# Mutating a nanobody against a protein phosphatase

The target is a protein phosphatase from Alphaproteobacteria: MDPFKVFEVAIGPGLLGMSRLPGLEGNFLTDIEVILDWNPTTIISLTEKKEMKVLGSRNFISNVTNEKISWLHFPIKDFGIVEKQQEVFWELISKNIRQQIDGGGRILIHCRGGCGRTGMIVLRVMIEFGEDPDKALKRLRKIRPCAVETKPQETWARSFCASEIEK

The starting binder is a 119-residue nanobody: EVQLVESGGGVVQPGGSLRLSCAASGFILSRADMSWVRQAPGKGPEWVSWIIGIDGQIFYADSVKGRFTISRDNSKNTLYLQMNSLRPEDTALYYCATDASFDPDEDSSSQGTLVTVSS

Predicted structure:
């Protein structure tokens, strides 16, 4: 039974945090306090609405949004990748993430286990910021050993092309 | 406790205009990303517009660019969709959502406001 914690990944002037879904073991408010103590400016939830049924997206959004903290919900199927129909949303979100990181932002990203979907998105952002893909994956897995659970997730994260970053 | 209530739909002739509203309660609307999604009869959901809560950046589907405008009034915790130059193919059930993706089977189609563009 591992303690709930935020795994921190430094990117440029900002920080990404990785965690599992708060409240999986019945300690929702305690888990939320751990996230809030990390001082995120944005929380990005990658869990599908069905995965959040016990907690409800209402409980999440009402407990995490305030004058200083924003919530973004970008659901990805468990063990899945960003689907083709979701790619326009990813382009918008990744631009927002990069802008926040450039401003020294602290972005908490979670899925259910904080490994597969979260690792995929964090790896993609590391690569988008210019880190060599092989070095990025090694660094990420030193911080969170379970990061990136499937080959398709790794392939999707590595498929980034610098020309896709538009201003 | 968290609620989204859509309104402003109706029947309009082609070329007409409507303004949809989405009143939010239980959270700070400007701190979450918000979208308008529509579902035409017999079709799957189609993303229409999205506003990112943090920086207010706005995006539209190609099919509505230049005709539709998303906005929000933070003092009223309300999201809007101004729809101009309406076409018969804009006929759909419109609803607002707090997620940035297509999840066709969840709460995204539970209520909404009906827009009918009749010719």
């Amino acid at each position: 039974m591992d303690p709930f914690k935020v795994f921190e990944v430094a990117i440029g002037p900002g920080l990404l945090g990785m965690s599992r879904l708060p409240g999986l073991e019945g300690n929702f408010l305690t888990d939320i306090e751990v996230i809030l103590d990390w001082n995120p400016t944005t929380i990005i939830s990658l869990t599908e609405k069905k995965e959040m049924k016990v907690l409800g997206s209402r409980n999440f959004i009402s407990n995490v949004t305030n004058e200083k903290i924003s919530w973004l919900h970008f659901p990805i199927k468990d063990f899945g990748i960003v689907e083709k129909q979701q790619e326009v949303f990813w382009e918008l979100i990744s631009k927002n993430i990069r802008q926040q990181i450039d401003g020294g932002g602290r972005i908490l990203i979670h899925c259910r286990g904080g490994c597969g979907r979260t690792g995929m998105i964090v790896l993609r952002v590391m690569i988008e910021f210019g880190e060599d893909p092989d070095k990025a994956l090694k660094r990420l897995r030193k911080i969170r050993p379970c990061a990136v659970e499937t080959k398709p997730q790794e392939t999707w994260a590595r498929s980034f092309c610098a020309s896709e970053i538009e201003k | 406790e968290v609620q989204l209530v859509e309104s402003g739909g109706g029947v309009v002739q082609p070329g007409g205009s409507l303004r949809l509203s989405c009143a939010a309660s239980g959270f700070i609307l400007s701190r979450a990303d918000m979208s308008w999604v529509r579902q035409a009869p017999g079709k799957g959901p189609e993303w229409v517009s999205w506003i990112i809560g943090i920086d207010g950046q706005i995006f539209y589907a190609d099919s509505v660019k230049g005709r539709f405008t998303i906005s929000r009034d933070n003092s009223k915790n309300t999201l809007y969709l101004q729809m101009n130059s309406l076409r018969p193919e804009d006929t759909a059930l419109y609803y607002c959502a707090t997620d940035a993706s297509f999840d066709p089977d969840e709460d995204s189609s539970s209520q909404g406001t009906l827009v009918t563009v009749s010719s």

The site centres on a target strand, S70 to F74. Around it lie a target loop, T65 to I69, and helical target residues including K49, I61, F89, L92, I93 and N96.

All structures and binding effects here are computed best guesses, not measurements. Numbering is sequential along each chain, not an antibody scheme, and residues belong to the nanobody unless assigned to the target. Each variant is built on and compared with the reference, the best design so far.

## D33S, A100L and D103E

D33 and A100 form backbone hydrogen bonds with target W71 and H73, respectively. A100 also touches target F89, and D103 grazes target K49. Is this variant a weaker or stronger partner?

Far stronger, the prediction says, and it becomes the reference. S33 keeps its backbone bond, L100 rests against target F74 and F89, and E103 gains a backbone hydrogen bond to target K49. Leucine may fill this aromatic patch better than alanine, though any of the mutations could contribute.

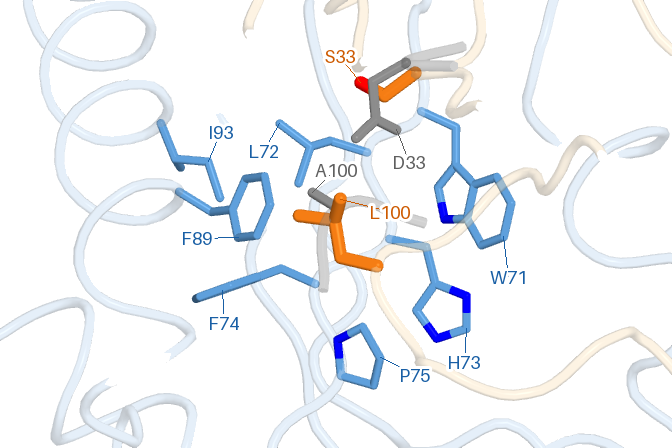
A100L and D33S near target W71, F74 and F89, with old side chains gray, new ones orange and target residues blue. Each close-up shows one of several predicted models, with close polar atoms joined by dashes; only those that persist from model to model count as bonds in the text.

## L29I, A32F and L100A

L29 has no lasting contact, A32 brushes target I61 and W71, and L100 meets target F74 and F89. What happens to engagement?

It is predicted to weaken greatly. F32 reaches target I61 and W71, but F27 and T98 lose target I61. Phenylalanine may crowd its neighbours, while A100, despite keeping its partners, offers less nonpolar surface.

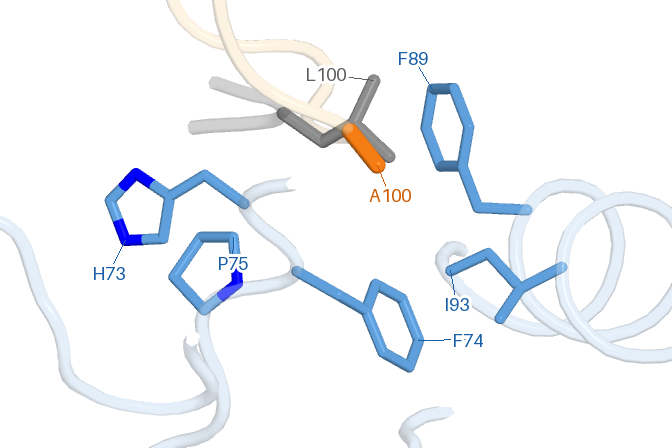
L100A beside target F74, F89 and I93.

## A32V

The methyl group of A32 only skims target I61 and W71. How does valine change binding?

It boosts predicted binding and is carried forward. V32 settles against target W71, so a modest increase in nonpolar bulk probably fills space beside the indole ring.

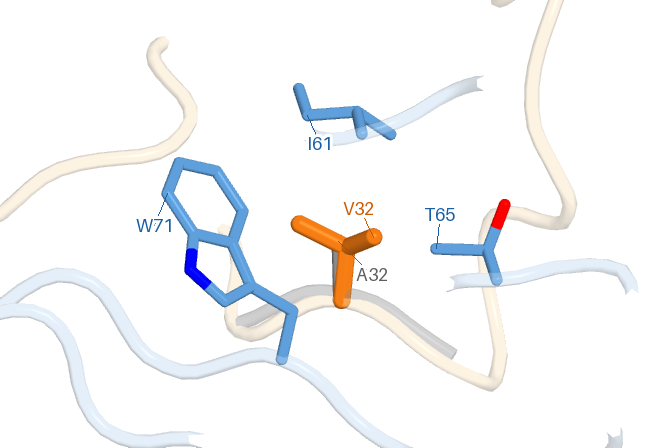
A32V beside target I61, T65 and W71.

## L100D, S101I and E103N

L100 contacts target H73, F74 and F89, S101 grazes target K49 and P75, and E103 bonds to target K49. Is it true that these mutations would impair recognition?

True, modelled recognition suffers. I101 picks up target F89, but D100 trades the aromatic rings for target K49, and N103 disengages. A carboxylate probably substitutes poorly for leucine here.

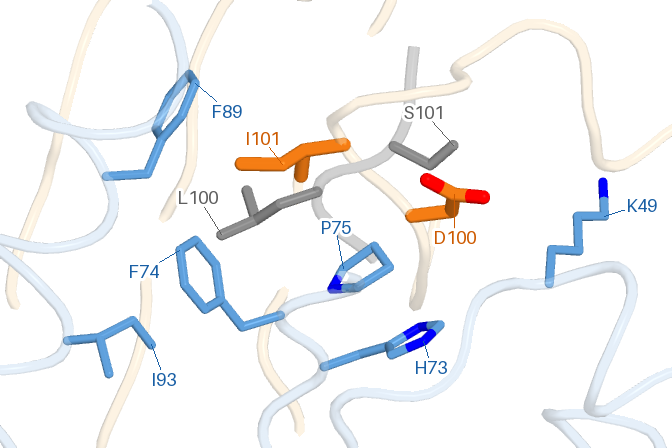
L100D and S101I near target K49, F74 and F89.

## R31W, L100Q and D105G

R31 lies against target K68 and S70, L100 meets target F74 and F89, and D105 skims target K49. Does this variant gain affinity?

No, predicted affinity falls. W31 spreads over more of the target loop, but Q100 loses target F74, and G105 remains marginal. A polar amide at position 100 may cost more than tryptophan adds.

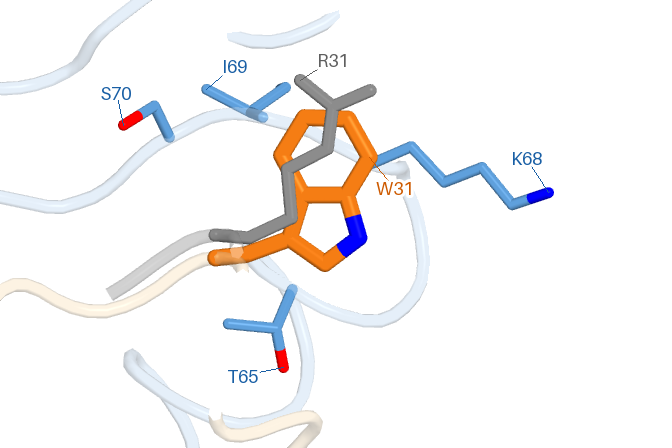
R31W beside target T65, K68, I69 and S70.

## I28S

I28 leans on target N66. Is serine an upgrade or a downgrade?

A predicted downgrade. S28 makes no lasting contact, and W50 and D99 lose some packing elsewhere. Serine is probably too small to cover the same loop surface.

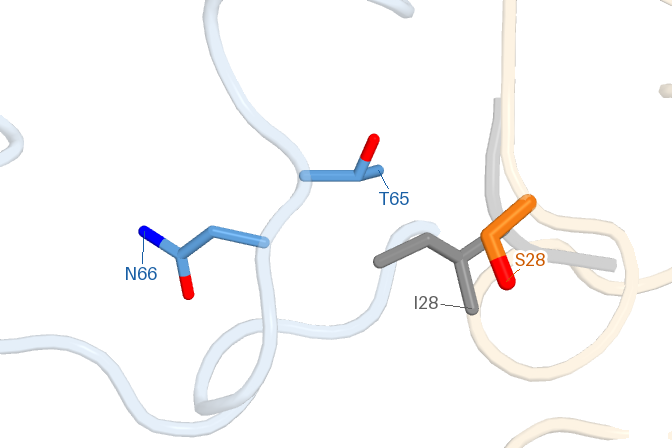
I28S beside target T65 and N66.

## S33A, F102P and E106D

S33 contacts target W71 and L72, F102 brushes target Q85, and E106 forms a salt bridge with target K53. Is this variant a weaker or stronger partner?

Apparently neither: predicted binding is similar, and the reference stays. P102 has no stable partner, but A33 and D106 preserve the old contacts. This makes sense, since a backbone bond needs no hydroxyl and aspartate retains the charge.

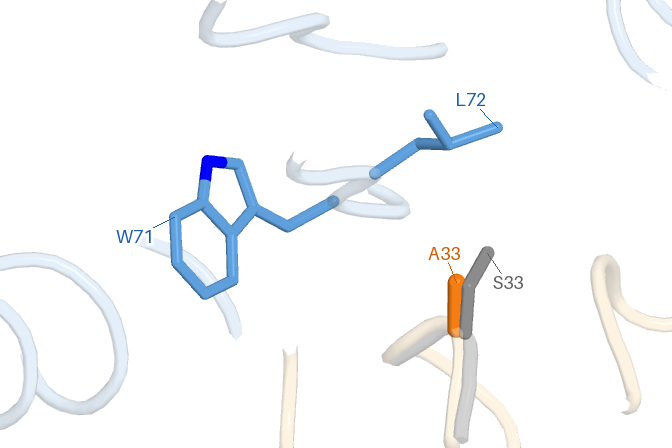
S33A beside target W71 and L72.

## W50E, T98S and S101M

W50 spans target L72, F89, L92 and I93, T98 touches target I61, and S101 grazes target K49 and P75. What follows for engagement?

Much weaker engagement is predicted. Although M101 reaches target F89, E50 loses the whole patch, S98 makes only glancing contacts, and S33 loses its bond to the strand. Replacing a broad ring with a charge beside nonpolar residues is a likely cause.

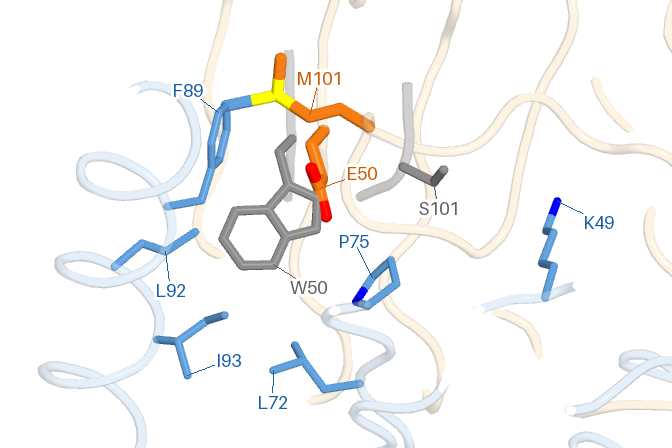
W50E and S101M near target L72, F89, L92 and I93.

## I52T, I54V and D107Q

I52 touches target L72, I93 and N96, I54 skims target S70, and D107 has no regular partner. How do these mutations change binding?

They improve predicted binding, and all three enter the reference. V54 nestles against target E67 and K68 and gains a backbone hydrogen bond to target S70. T52 merely grazes target N96, and Q107 stays free. The smaller side chains may let the nanobody settle differently, as W47 now reaches target V88 and L92.

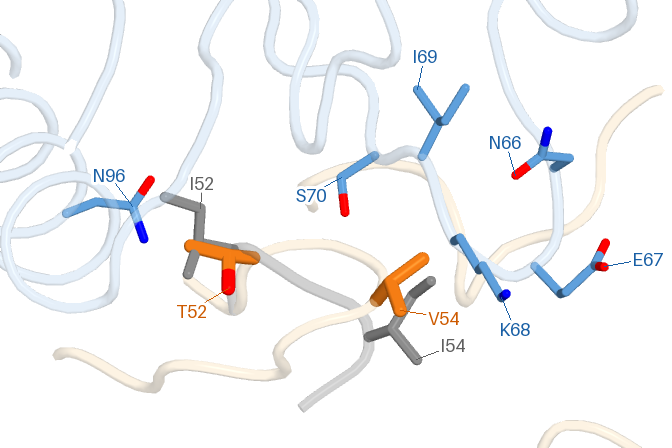
I54V and I52T near target E67, K68, S70 and N96, with the old binder overlaid on the new pose.

## F27W, R31K and D105S

F27 meets target I61, R31 lies along target T65 and N66, and D105 touches target K49. Is it true that recognition would suffer?

True, and severely in the prediction. W27 and K31 keep the same partners, but S105 leaves target K49, and D99 loses packing there too. Removing an acid near this lysine may matter, though the contacts hardly explain so large a drop.

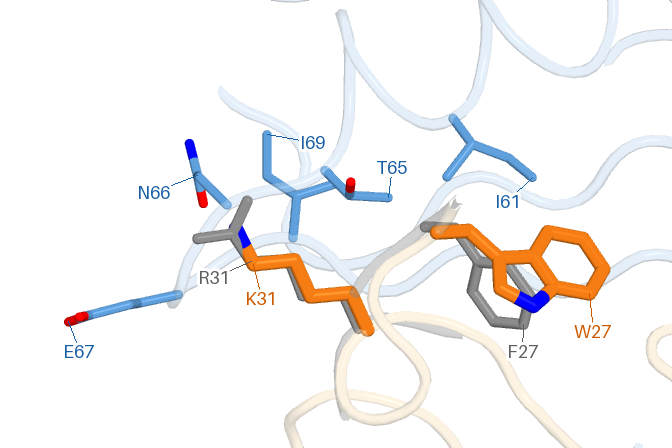
R31K and F27W near target I61, T65 and N66.

## W50K, G53A and D105Y

W50 covers target L72, L92, I93 and N96, G53 brushes target S70, and D105 meets target K49. Is this a gain in affinity?

No, expected affinity drops sharply. The variant cannot be placed reliably, so its contacts are unknown. Lysine plausibly suits the nonpolar patch poorly, but the other mutations may share responsibility.

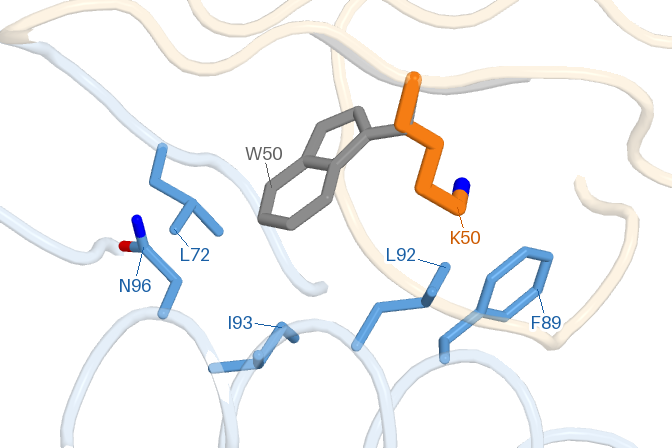
W50K near target L72, L92 and I93, with the variant overlaid on the reference pose.

## S33T, T52V and F102L

S33 contacts target W71 and L72, T52 skims target N96, and F102 rests on target F89. Is this an upgrade or a downgrade?

A large computed downgrade. All three positions keep their partners, yet W50 loses target N96 and V54 loses target E67 and K68. A subtle shift is possible, but the size of the penalty remains unexplained.

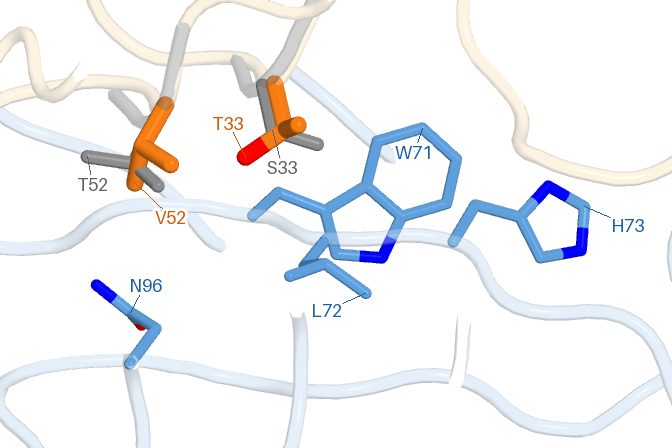
S33T and T52V near target W71, L72 and N96.

## V54M, F59D and L100G

V54 engages target E67, K68 and S70, F59 covers target L92 and K95, and L100 contacts target H73, F89 and I93. Does a weaker or stronger partner result?

A far weaker one is predicted. M54 and G100 retain only faint contacts, without their hydrogen bonds, and D59 loses target K95. Methionine may be too long, while glycine and aspartate give up nonpolar surface.

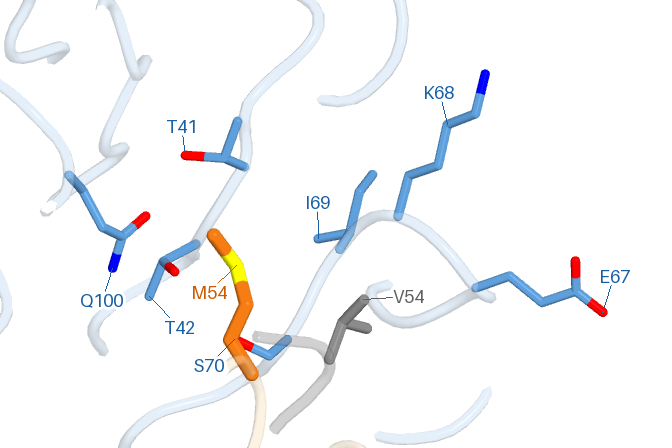
V54M near target T41, E67, K68 and S70.

## S33V, L100A and F102P

S33 pairs with target W71, L100 reaches target F89 and I93, and F102 also meets target F89. What should happen to engagement?

It probably weakens, according to the prediction. The backbone bonds survive, but A100 exchanges target I93 for F74, and P102 scarcely reaches target F89. Thinner coverage of the helix may be responsible.

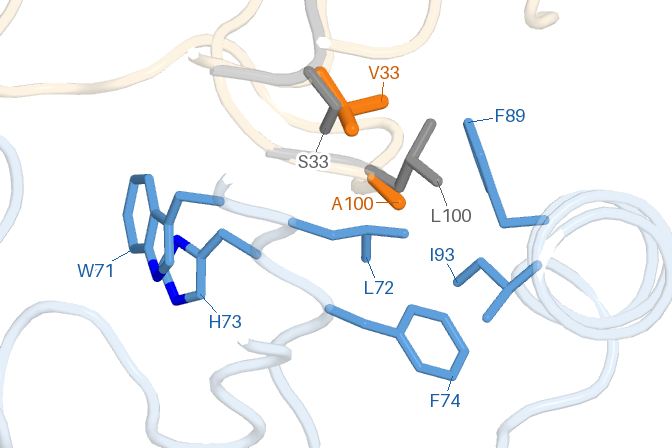
L100A and S33V near target W71, F89 and I93.

## R31L, D55N and L100P

R31 touches target T65 and N66, D55 hydrogen-bonds to target N96, and L100 pairs with the backbone of target H73. Does this variant boost or erode binding?

It erodes modelled binding. L31 swaps target N66 for K68, N55 switches to target Q99, and P100 retains only target F89. Proline lacks an amide hydrogen, which could explain the lost backbone bond.

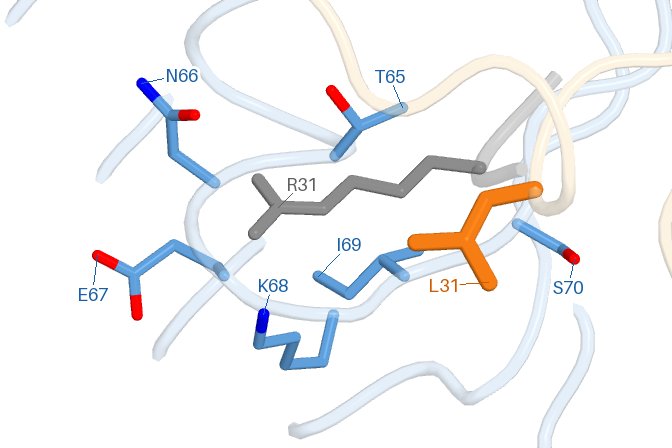
R31L beside target T65, N66 and K68.

## R31L, W50M and D105Q

R31 meets target T65 and N66, W50 spans target L72, L92, I93 and N96, and D105 touches target K49. Would these mutations impair recognition?

Yes, predicted recognition declines. L31 contacts target T65, K68 and S70, but M50 keeps only target L92, and Q105 just grazes target K49. Methionine, though nonpolar, probably cannot match the breadth of tryptophan.

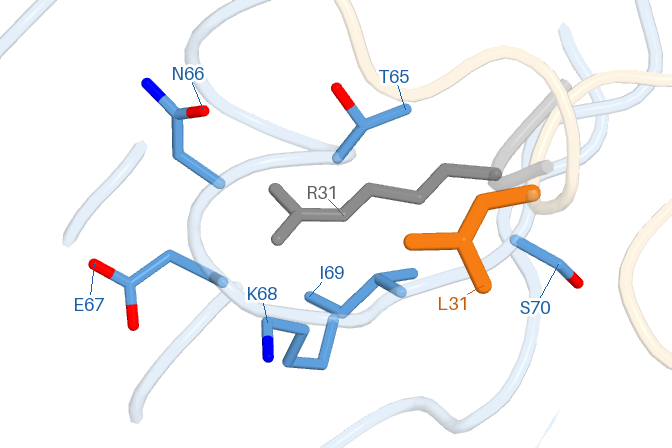
R31L beside target T65, K68 and S70.

## The resulting design

The best design carries A32V, D33S, I52T, I54V, A100L, D103E and D107Q: EVQLVESGGGVVQPGGSLRLSCAASGFILSRVSMSWVRQAPGKGPEWVSWITGVDGQIFYADSVKGRFTISRDNSKNTLYLQMNSLRPEDTALYYCATDLSFEPDEQSSSQGTLVTVSS

It is predicted to bind far better than the starting nanobody, with a confidently modelled interface.

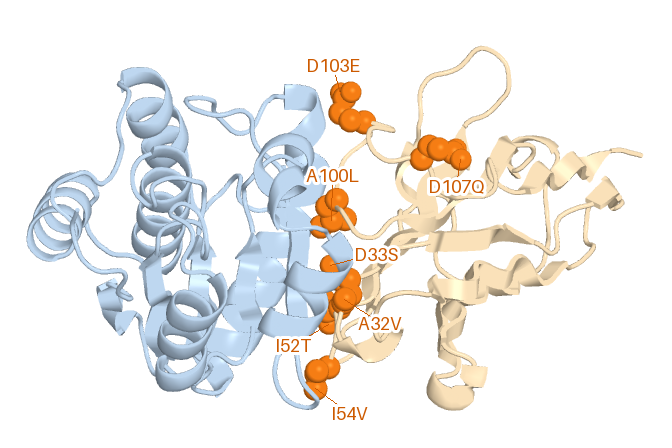
The final complex, with the target pale blue, the binder pale orange and mutated side chains as orange spheres.

## What this target wants

The predictions favor backbone pairing from binder positions 31, 33 and 100 to target W71 and H73, alongside nonpolar coverage of the target helix by binder W47, W50, F59, L100 and F102. They favor compact valines at 32 and 54. At the rim, the best design keeps D99 and D105 near target K49, and polar D55 and Q57 near target N96.

They disfavor charge or a narrower side chain at 50, small, polar or proline residues at 100, serine at 28, and possibly extra bulk at 32 or 54. Only A32V and I28S are tested alone, so the other preferences are inferences from combined mutations.